Side-chain preferences of a nanobody modelled against a bacterial DUF4440 protein

The starting design is a nanobody (VHH) that rests its loops and one framework face against a helix and neighbouring loops of its target, a bacterial DUF4440 domain-containing protein.

Target sequence: MSHEIAAITRVVNAFAEAWNRHDMNAFAELFAQDAEFVNVVGIWWKGQPEIKAAHEFTHQTMFKNSRLSLQEVSVRLPAPEIAISRCRWTLEGHVSPEGDALPARHGILVNTLRKIDGAWRIIDSQNTDIVEGVLSRPQ

Starting design: QLQLVESGGGLVQAGGSLRLSCTASGSTYFQGWFRQGPGKEREFVAYIRVKRGSTYYADSVKGRFTISRDNAKNTLYLQMNSLKSEDTAVYYCAALYRYGDGFFAVWGKGTRVTVSS

Predicted structure:
């Protein structure tokens, strides 16, 4: 149990570490080949190659100098080889397409992980921006 | 969905030149070129900021390659001079575009460049 939680937490931290190196090869390798990712605006990437391709150009441009930090990392194992991680993240240092500094962004990332050949891999990611203020829309 | 269509790939002798083209079906914010050589990971080559026109190049191509755009034709170019065998790759056009509140990457299918000695 504690060894598995530590291993899963290392994968979650590696997500931010690869982001901060802007190493999209290392980033993509955290994901299973058939992994899926739904981003903050509802774009649905299907497969590790699409996940990689979605991040390669942004990390040369708008995210090149960005830094992602994680807070409140939690891990649950609903089954022996299935895990769910949840964390808050903060993104700073990103720029607009025009090159202007943008305010920090915050969100919640949920990952589902499966143990594959002795290693934990992300099989599904759901990312949600935190909406500032008190207003909400019907859910 | 935004579409990118590359053209201009082919066989060229070392020391030669080739110009790649990429036509976008809609508005973009960044356009660029990446390449994937045999047995290698895809790597960045160059990009241009569409509005301001500023450019950025990977060190391996500085001084030999020039990225440019024809705004009227919505077409991106890569002029490749002084070609070397290590420039052999599939060259991919890429763009960042706006859809709703987000910015997204789109990729062309690639055009093959072979530099023969």
């Amino acid at each position: 149990m504690s060894h598995e939680i530590a291993a899963i937490t290392r994968v979650v931290n590696a997500f931010a570490e690869a982001w901060n190196r802007h190493d999209m090869n290392a980033f993509a390798e955290l994901f299973a080949q058939d992994a899926e990712f739904v981003n903050v605006v509802g774009i649905w990437w299907k497969g590790q190659p699409e996940i990689k391709a979605a991040h390669e150009f942004t990390h040369q441009t708008m995210f090149k100098n960005s830094r992602l930090s994680l807070q409140e990392v939690s891990v649950r194992l609903p089954a022996p080889e299935i895990a769910i991680s949840r964390c808050r993240w903060t993104l700073e240092g990103h720029v607009s397409p025009e090159g202007d500094a943008l305010p920090a962004r915050h969100g919640i990332l949920v990952n589902t992980l499966r143990k594959i050949d002795g290693a934990w891999r992300i099989i599904d990611s759901q990312n949600t921006d935190i909406v500032e203020g008190v207003l909400s829309r019907p859910q | 969905q935004l579409q990118l269509v590359e053209s201009g790939g082919g066989l060229v002798q070392a020391g030669g030149s080739l110009r790649l083209s990429c036509t976008a079906s809609g508005s973009t914010y960044f356009q660029g070129w990446f390449r994937q050589g045999p047995g290698k990971e895809r790597e960045f080559v160059a990009y241009i900021r569409v509005k301001r026109g500023s450019t950025y190049y990977a060190d391996s191509v500085k001084g030999r390659f020039t990225i440019s755009r024809d705004n009227a034709k919505n077409t991106l170019y890569l002029q490749m001079n002084s070609l070397k065998s290590e420039d052999t790759a599939v060259y991919y056009c890429a763009a960042l575009y706006r859809y709703g509140d987000g910015f997204f990457a789109v990729w062309g299918k690639g055009t093959r460049v072979t530099v023969s000695s």

Numbering runs sequentially along each chain and follows no antibody scheme. All structures are predicted, and every verdict on binding comes from scoring their interfaces, not from measurement.

Binder residues F30, F34, Y47, A94 and L96 surround F57 of the target helix. The binder's Y29, F30 and F103 lie against target P97, and its F104 meets target V41 and I43. Binder E41 and R42 form salt bridges with target K52 and E56, respectively, while binder R49 and W107 hydrogen-bond to the target backbone at P97 and A53. Each variant is compared with its parent, the best design up to that point.

1. The swaps F30E and F103L make the modelled interaction much weaker. In the parent, both rings lie against target M62 and P97, and binder F30, in CDR1, also reaches target F57 and T61. The variant cannot be placed reliably. A charge and a smaller side chain plausibly suit this largely nonpolar patch poorly, though their effects cannot be separated.

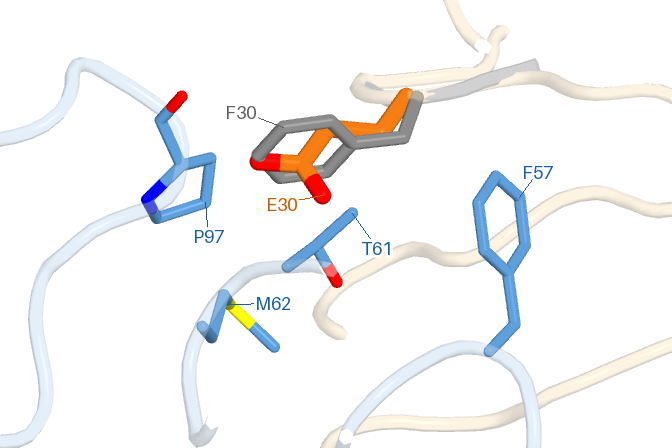
F30E laid onto the parent's pose near target F57, T61, M62 and P97, with the old side chain gray, the new one orange and target residues blue. In every panel, a dashed line is a polar contact in that particular model; the discussion ignores those that don't recur across predictions.

2. With Y29P and L96Y, the variant is far inferior by the score. Binder Y29 originally covers target P97, and binder L96, in CDR3, meets target F57 and T58. No dependable pose emerges. Proline may distort CDR1, or tyrosine may be too bulky beside the helix.

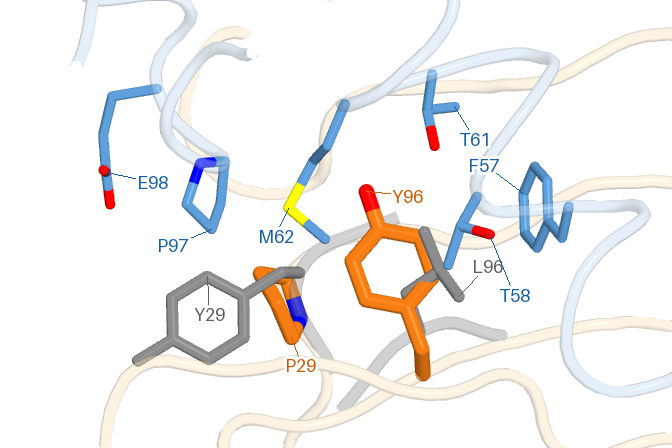
L96Y and Y29P laid onto the parent's pose, with target F57, T58, T61, M62, P97 and E98.

3. Combining A94I with G102Y is predicted to be harmful. Isoleucine keeps alanine's contact with target F57. Where glycine has no stable partner, tyrosine reaches target V40, V41, R105 and D129, hydrogen-bonding to the last. However, binder F34 loses target Q60. Extra bulk at the base of CDR3 may shift the framework on the helix, and the added contacts bring no net benefit.

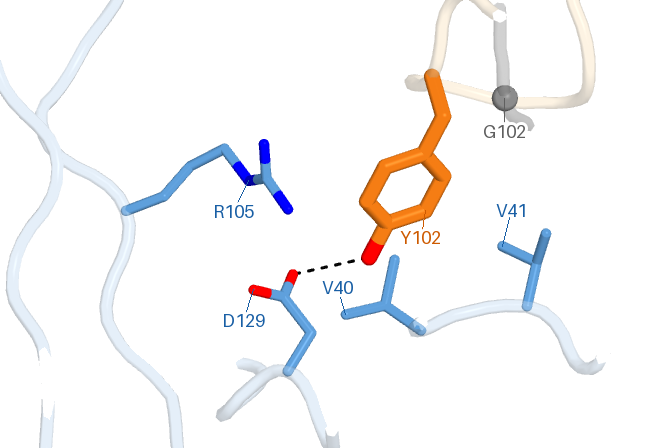
G102Y with target V40, V41, R105 and D129.

4. L96V with G102A is predicted to be roughly neutral, and the parent is retained. The shorter valine still meets target F57 but no longer T58, while alanine gains a contact with target V41 that glycine lacks. A small nonpolar loss and gain may cancel, or both may matter little.

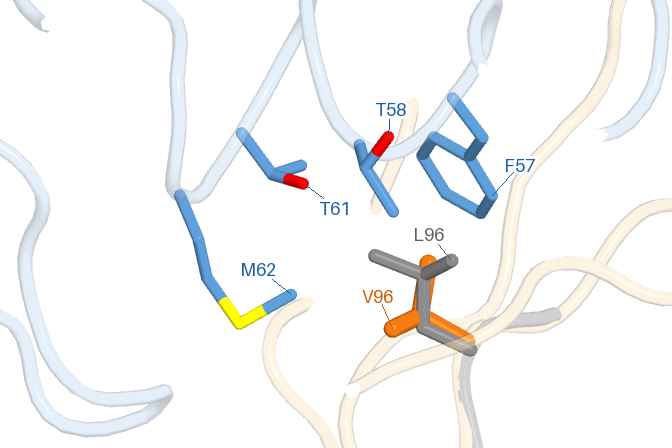
L96V with target F57, T58, T61 and M62.

5. The modelled interaction gets weaker with Q31E and L96N. Binder position 31 only grazes target F57 before and after. Asparagine stays on that ring, exchanges target T58 for M62 and hydrogen-bonds to target T61. Elsewhere, binder R52 gains a salt bridge to target D100, while binder R49 loses its bond to the backbone of target P97. The new polar contacts may not repay the cost of removing water from an amide in leucine's place.

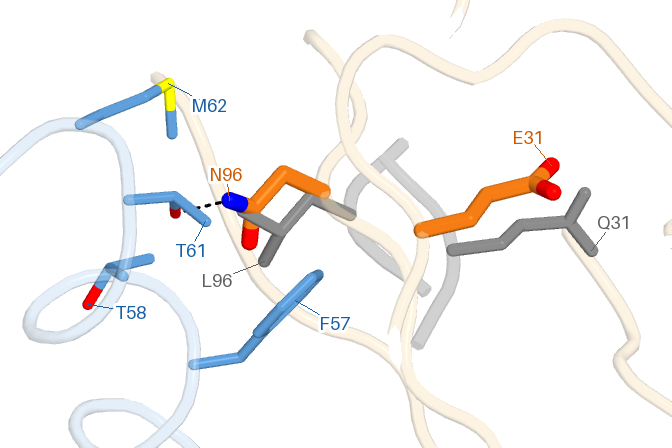
L96N and Q31E with target F57, T58, T61 and M62.

6. Q31M with K51S is superior by the score, and this variant becomes the parent. Methionine, like glutamine, only brushes target F57. In CDR2, lysine's marginal contact with target E98 gives way to equally faint serine contacts with target P97 and E98. These small differences do not explain the gain.

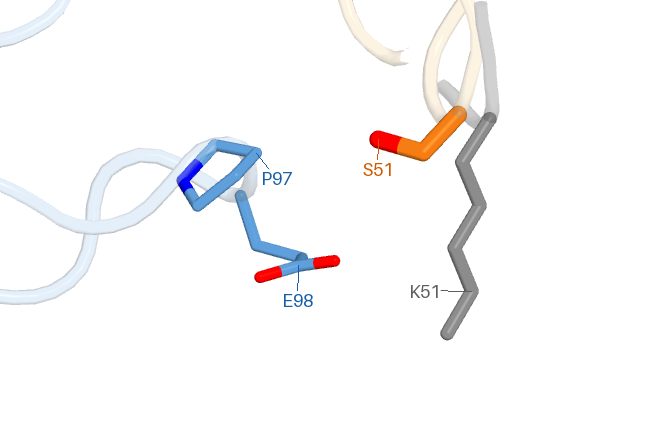
K51S with target P97 and E98.

7. G32F and A95S together are predicted to be strongly deleterious. Both original residues are small and lie just within reach of target F57, and the variant has no trustworthy placement. A phenyl ring in place of glycine could occupy space that the target's ring needs, although the more polar serine may contribute.

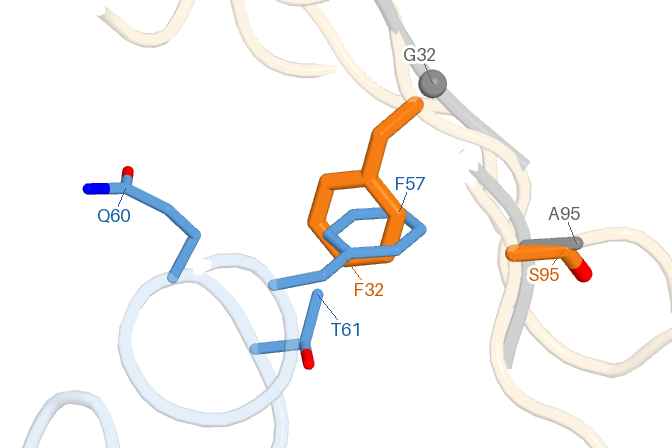
G32F and A95S laid onto the parent's pose, with target F57, Q60 and T61.

8. Pairing F30E with R52S greatly weakens the modelled interaction. Glutamate keeps target F57 and T61 but gives up the ring's contacts with target M62 and P97. Serine loses both of arginine's links, a backbone hydrogen bond to target E98 and a salt bridge with target D100. Binder L96 moves from target T58 to M62, and binder Y99 picks up target V41, apparently without making up for these losses.

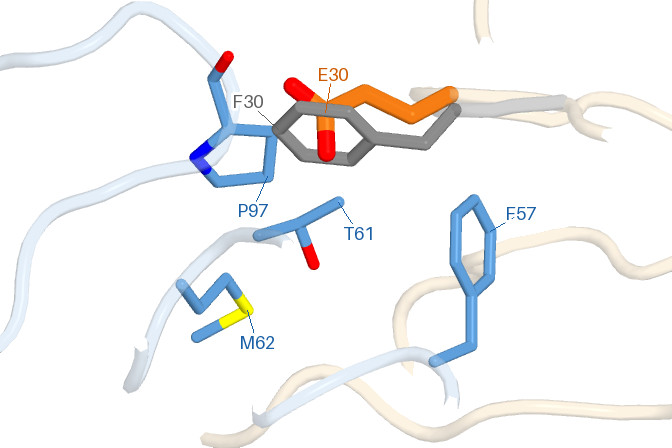
F30E with target F57, T61, M62 and P97.

9. The variant carrying F30E and F104Y scores far below the parent. It replaces the ring spanning target F57, T61, M62 and P97, and adds a hydroxyl to the ring on target I43. Its pose is too uncertain to interpret. The earlier F30E variants cast suspicion on the glutamate, without clearing the tyrosine.

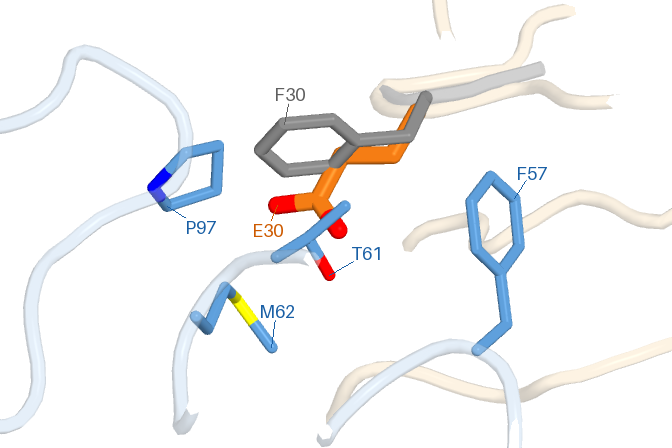
F30E laid onto the parent's pose, with target F57, T61, M62 and P97.

10. The CDR3 swaps Y99R and D101I are predicted to be beneficial, and both pass into the new parent. Binder position 99 has no lasting target contact as either residue. Aspartate at binder position 101 also has none, whereas isoleucine settles against target V41. Matching a nonpolar side chain to valine is a plausible source of the gain, but the more positive net charge could also matter.

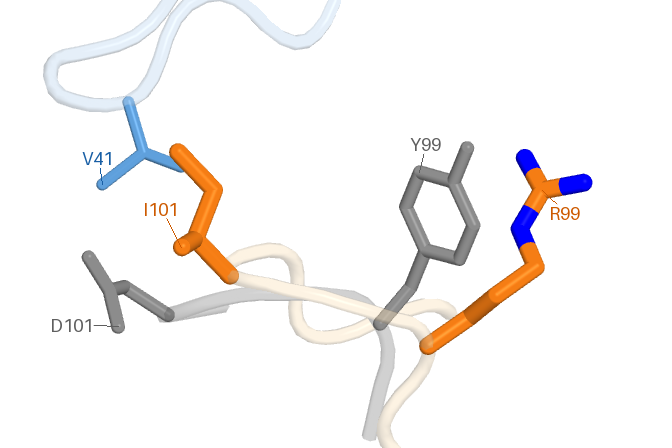
D101I and Y99R with target V41, the old binder laid onto the new pose.

11. With L96N and I101N, the modelled interaction becomes much weaker. Binder N96 retains target F57 and hydrogen-bonds to target T61, but loses target T58. Binder N101 merely skims target V41, where isoleucine sits closely. The binder's R49 releases target P97 and E98, while its Y29 gains a contact and its R98 a salt bridge with target E98. Trading nonpolar packing for amides probably costs more than these rearrangements return.

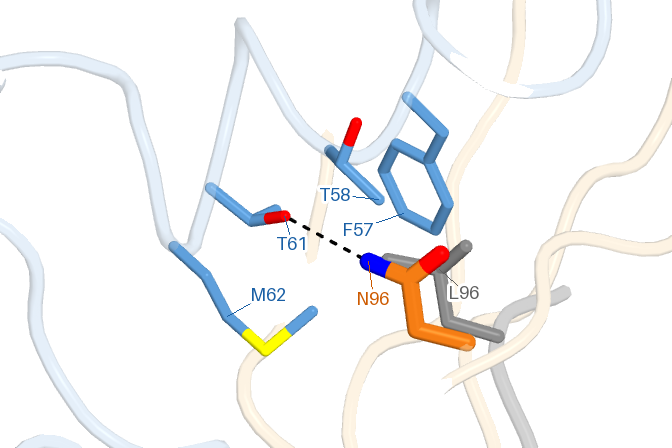
L96N with target F57, T58, T61 and M62.

12. A94L with F104W is predicted to be very harmful. The swaps enlarge side chains that meet target F57 and I43, respectively, and leave no reliable pose. Crowding is a reasonable inference, consistent with the A94I variant, though either site could be responsible.

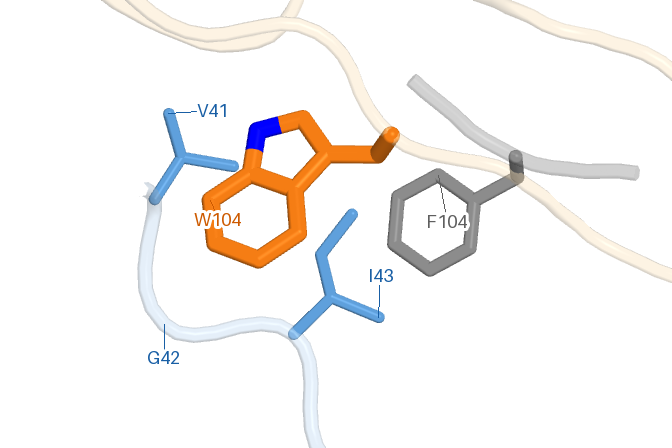
F104W with target V41, G42 and I43.

13. S51D and L96N yield a variant that is greatly inferior by the score. In the parent, the serine lightly touches target E98 and the leucine rests on target F57 and T58. The new arrangement is uncertain. Aspartate may be repelled by target E98, adding to the suspected cost of asparagine beside the helix.

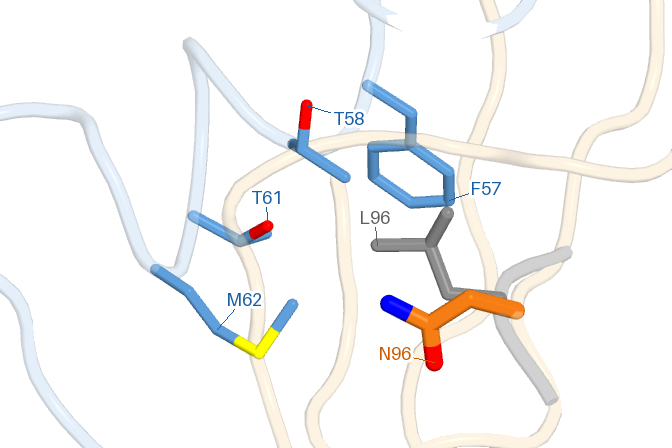
L96N laid onto the parent's pose, with target F57, T58, T61 and M62.

14. Introducing F30M and R52Y is predicted to be highly deleterious. Methionine preserves the contacts with target F57, T61 and P97 but not M62, and tyrosine loses arginine's glancing contact with target E98. Binder L96 shifts from target T58 to M62, while binder R99 and F104 gain target I43 and V41, respectively. Nonpolar character alone may not substitute for a flat ring at binder position 30, although the lost arginine could share the blame.

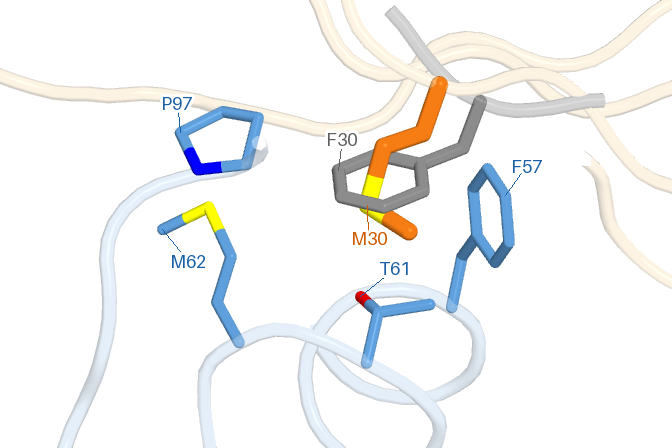
F30M with target F57, T61, M62 and P97.

15. The adjacent swaps F30E and M31E leave the modelled interaction far weaker. Binder E30 keeps target F57, T61 and P97 and adds a hydrogen bond to the threonine, but loses target M62. Binder position 31 remains marginal to target F57. The binder's Y29 gains target E98, and its L96 again leaves target T58 for M62. Neighbouring carboxylates beside a nonpolar patch probably carry a penalty that the hydrogen bond cannot offset.

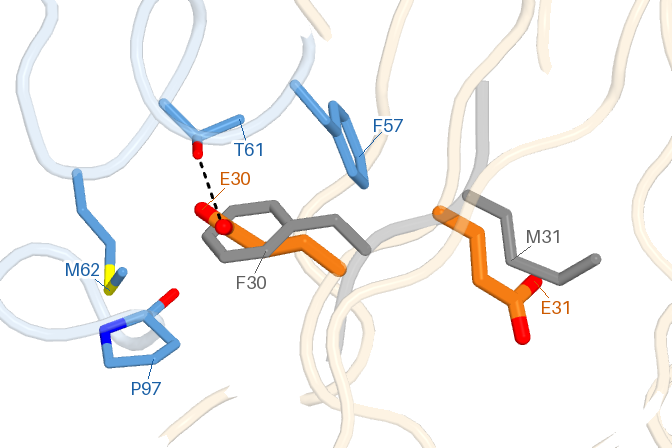
F30E and M31E with target F57, T61, M62 and P97.

The best design is variant 10, which carries Q31M, K51S, Y99R and D101I. It is far superior to the start by the score, and its interface is predicted with confidence.

Final design: QLQLVESGGGLVQAGGSLRLSCTASGSTYFMGWFRQGPGKEREFVAYIRVSRGSTYYADSVKGRFTISRDNAKNTLYLQMNSLKSEDTAVYYCAALYRRGIGFFAVWGKGTRVTVSS

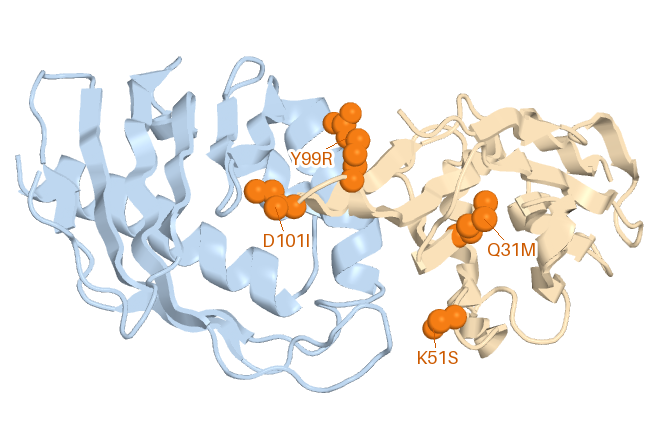
The final complex, with the target pale blue, the binder pale orange and the side chains that differ from the start as orange spheres.

Against this target, the predictions favor a close nonpolar fit around target F57 that extends to target M62 and P97. Because the swaps come in pairs, preferences at single positions remain inferences. The best supported are phenylalanine at binder position 30 and an aliphatic residue at 96, where leucine serves and valine appears tolerable. Small residues seem preferred at binder positions 32, 94 and 95. The binder's Y29, F34, F44, Y47, F103 and W107 complete the aromatic surface, with salt bridges from its E41 and R42 and hydrogen bonds to the target backbone from its R49 and W107.

Beside this core, the predictions favor binder I101 against target V41 and binder F104 against target I43. The binder's M31, S51 and R99 belong to the favored combination without a clear contact explanation. They disfavor designs with glutamate at binder positions 30 or 31, asparagine or tyrosine at 96, or added bulk at 32 or 94, and new hydrogen bonds are not predicted to rescue a design that gives up its nonpolar fit.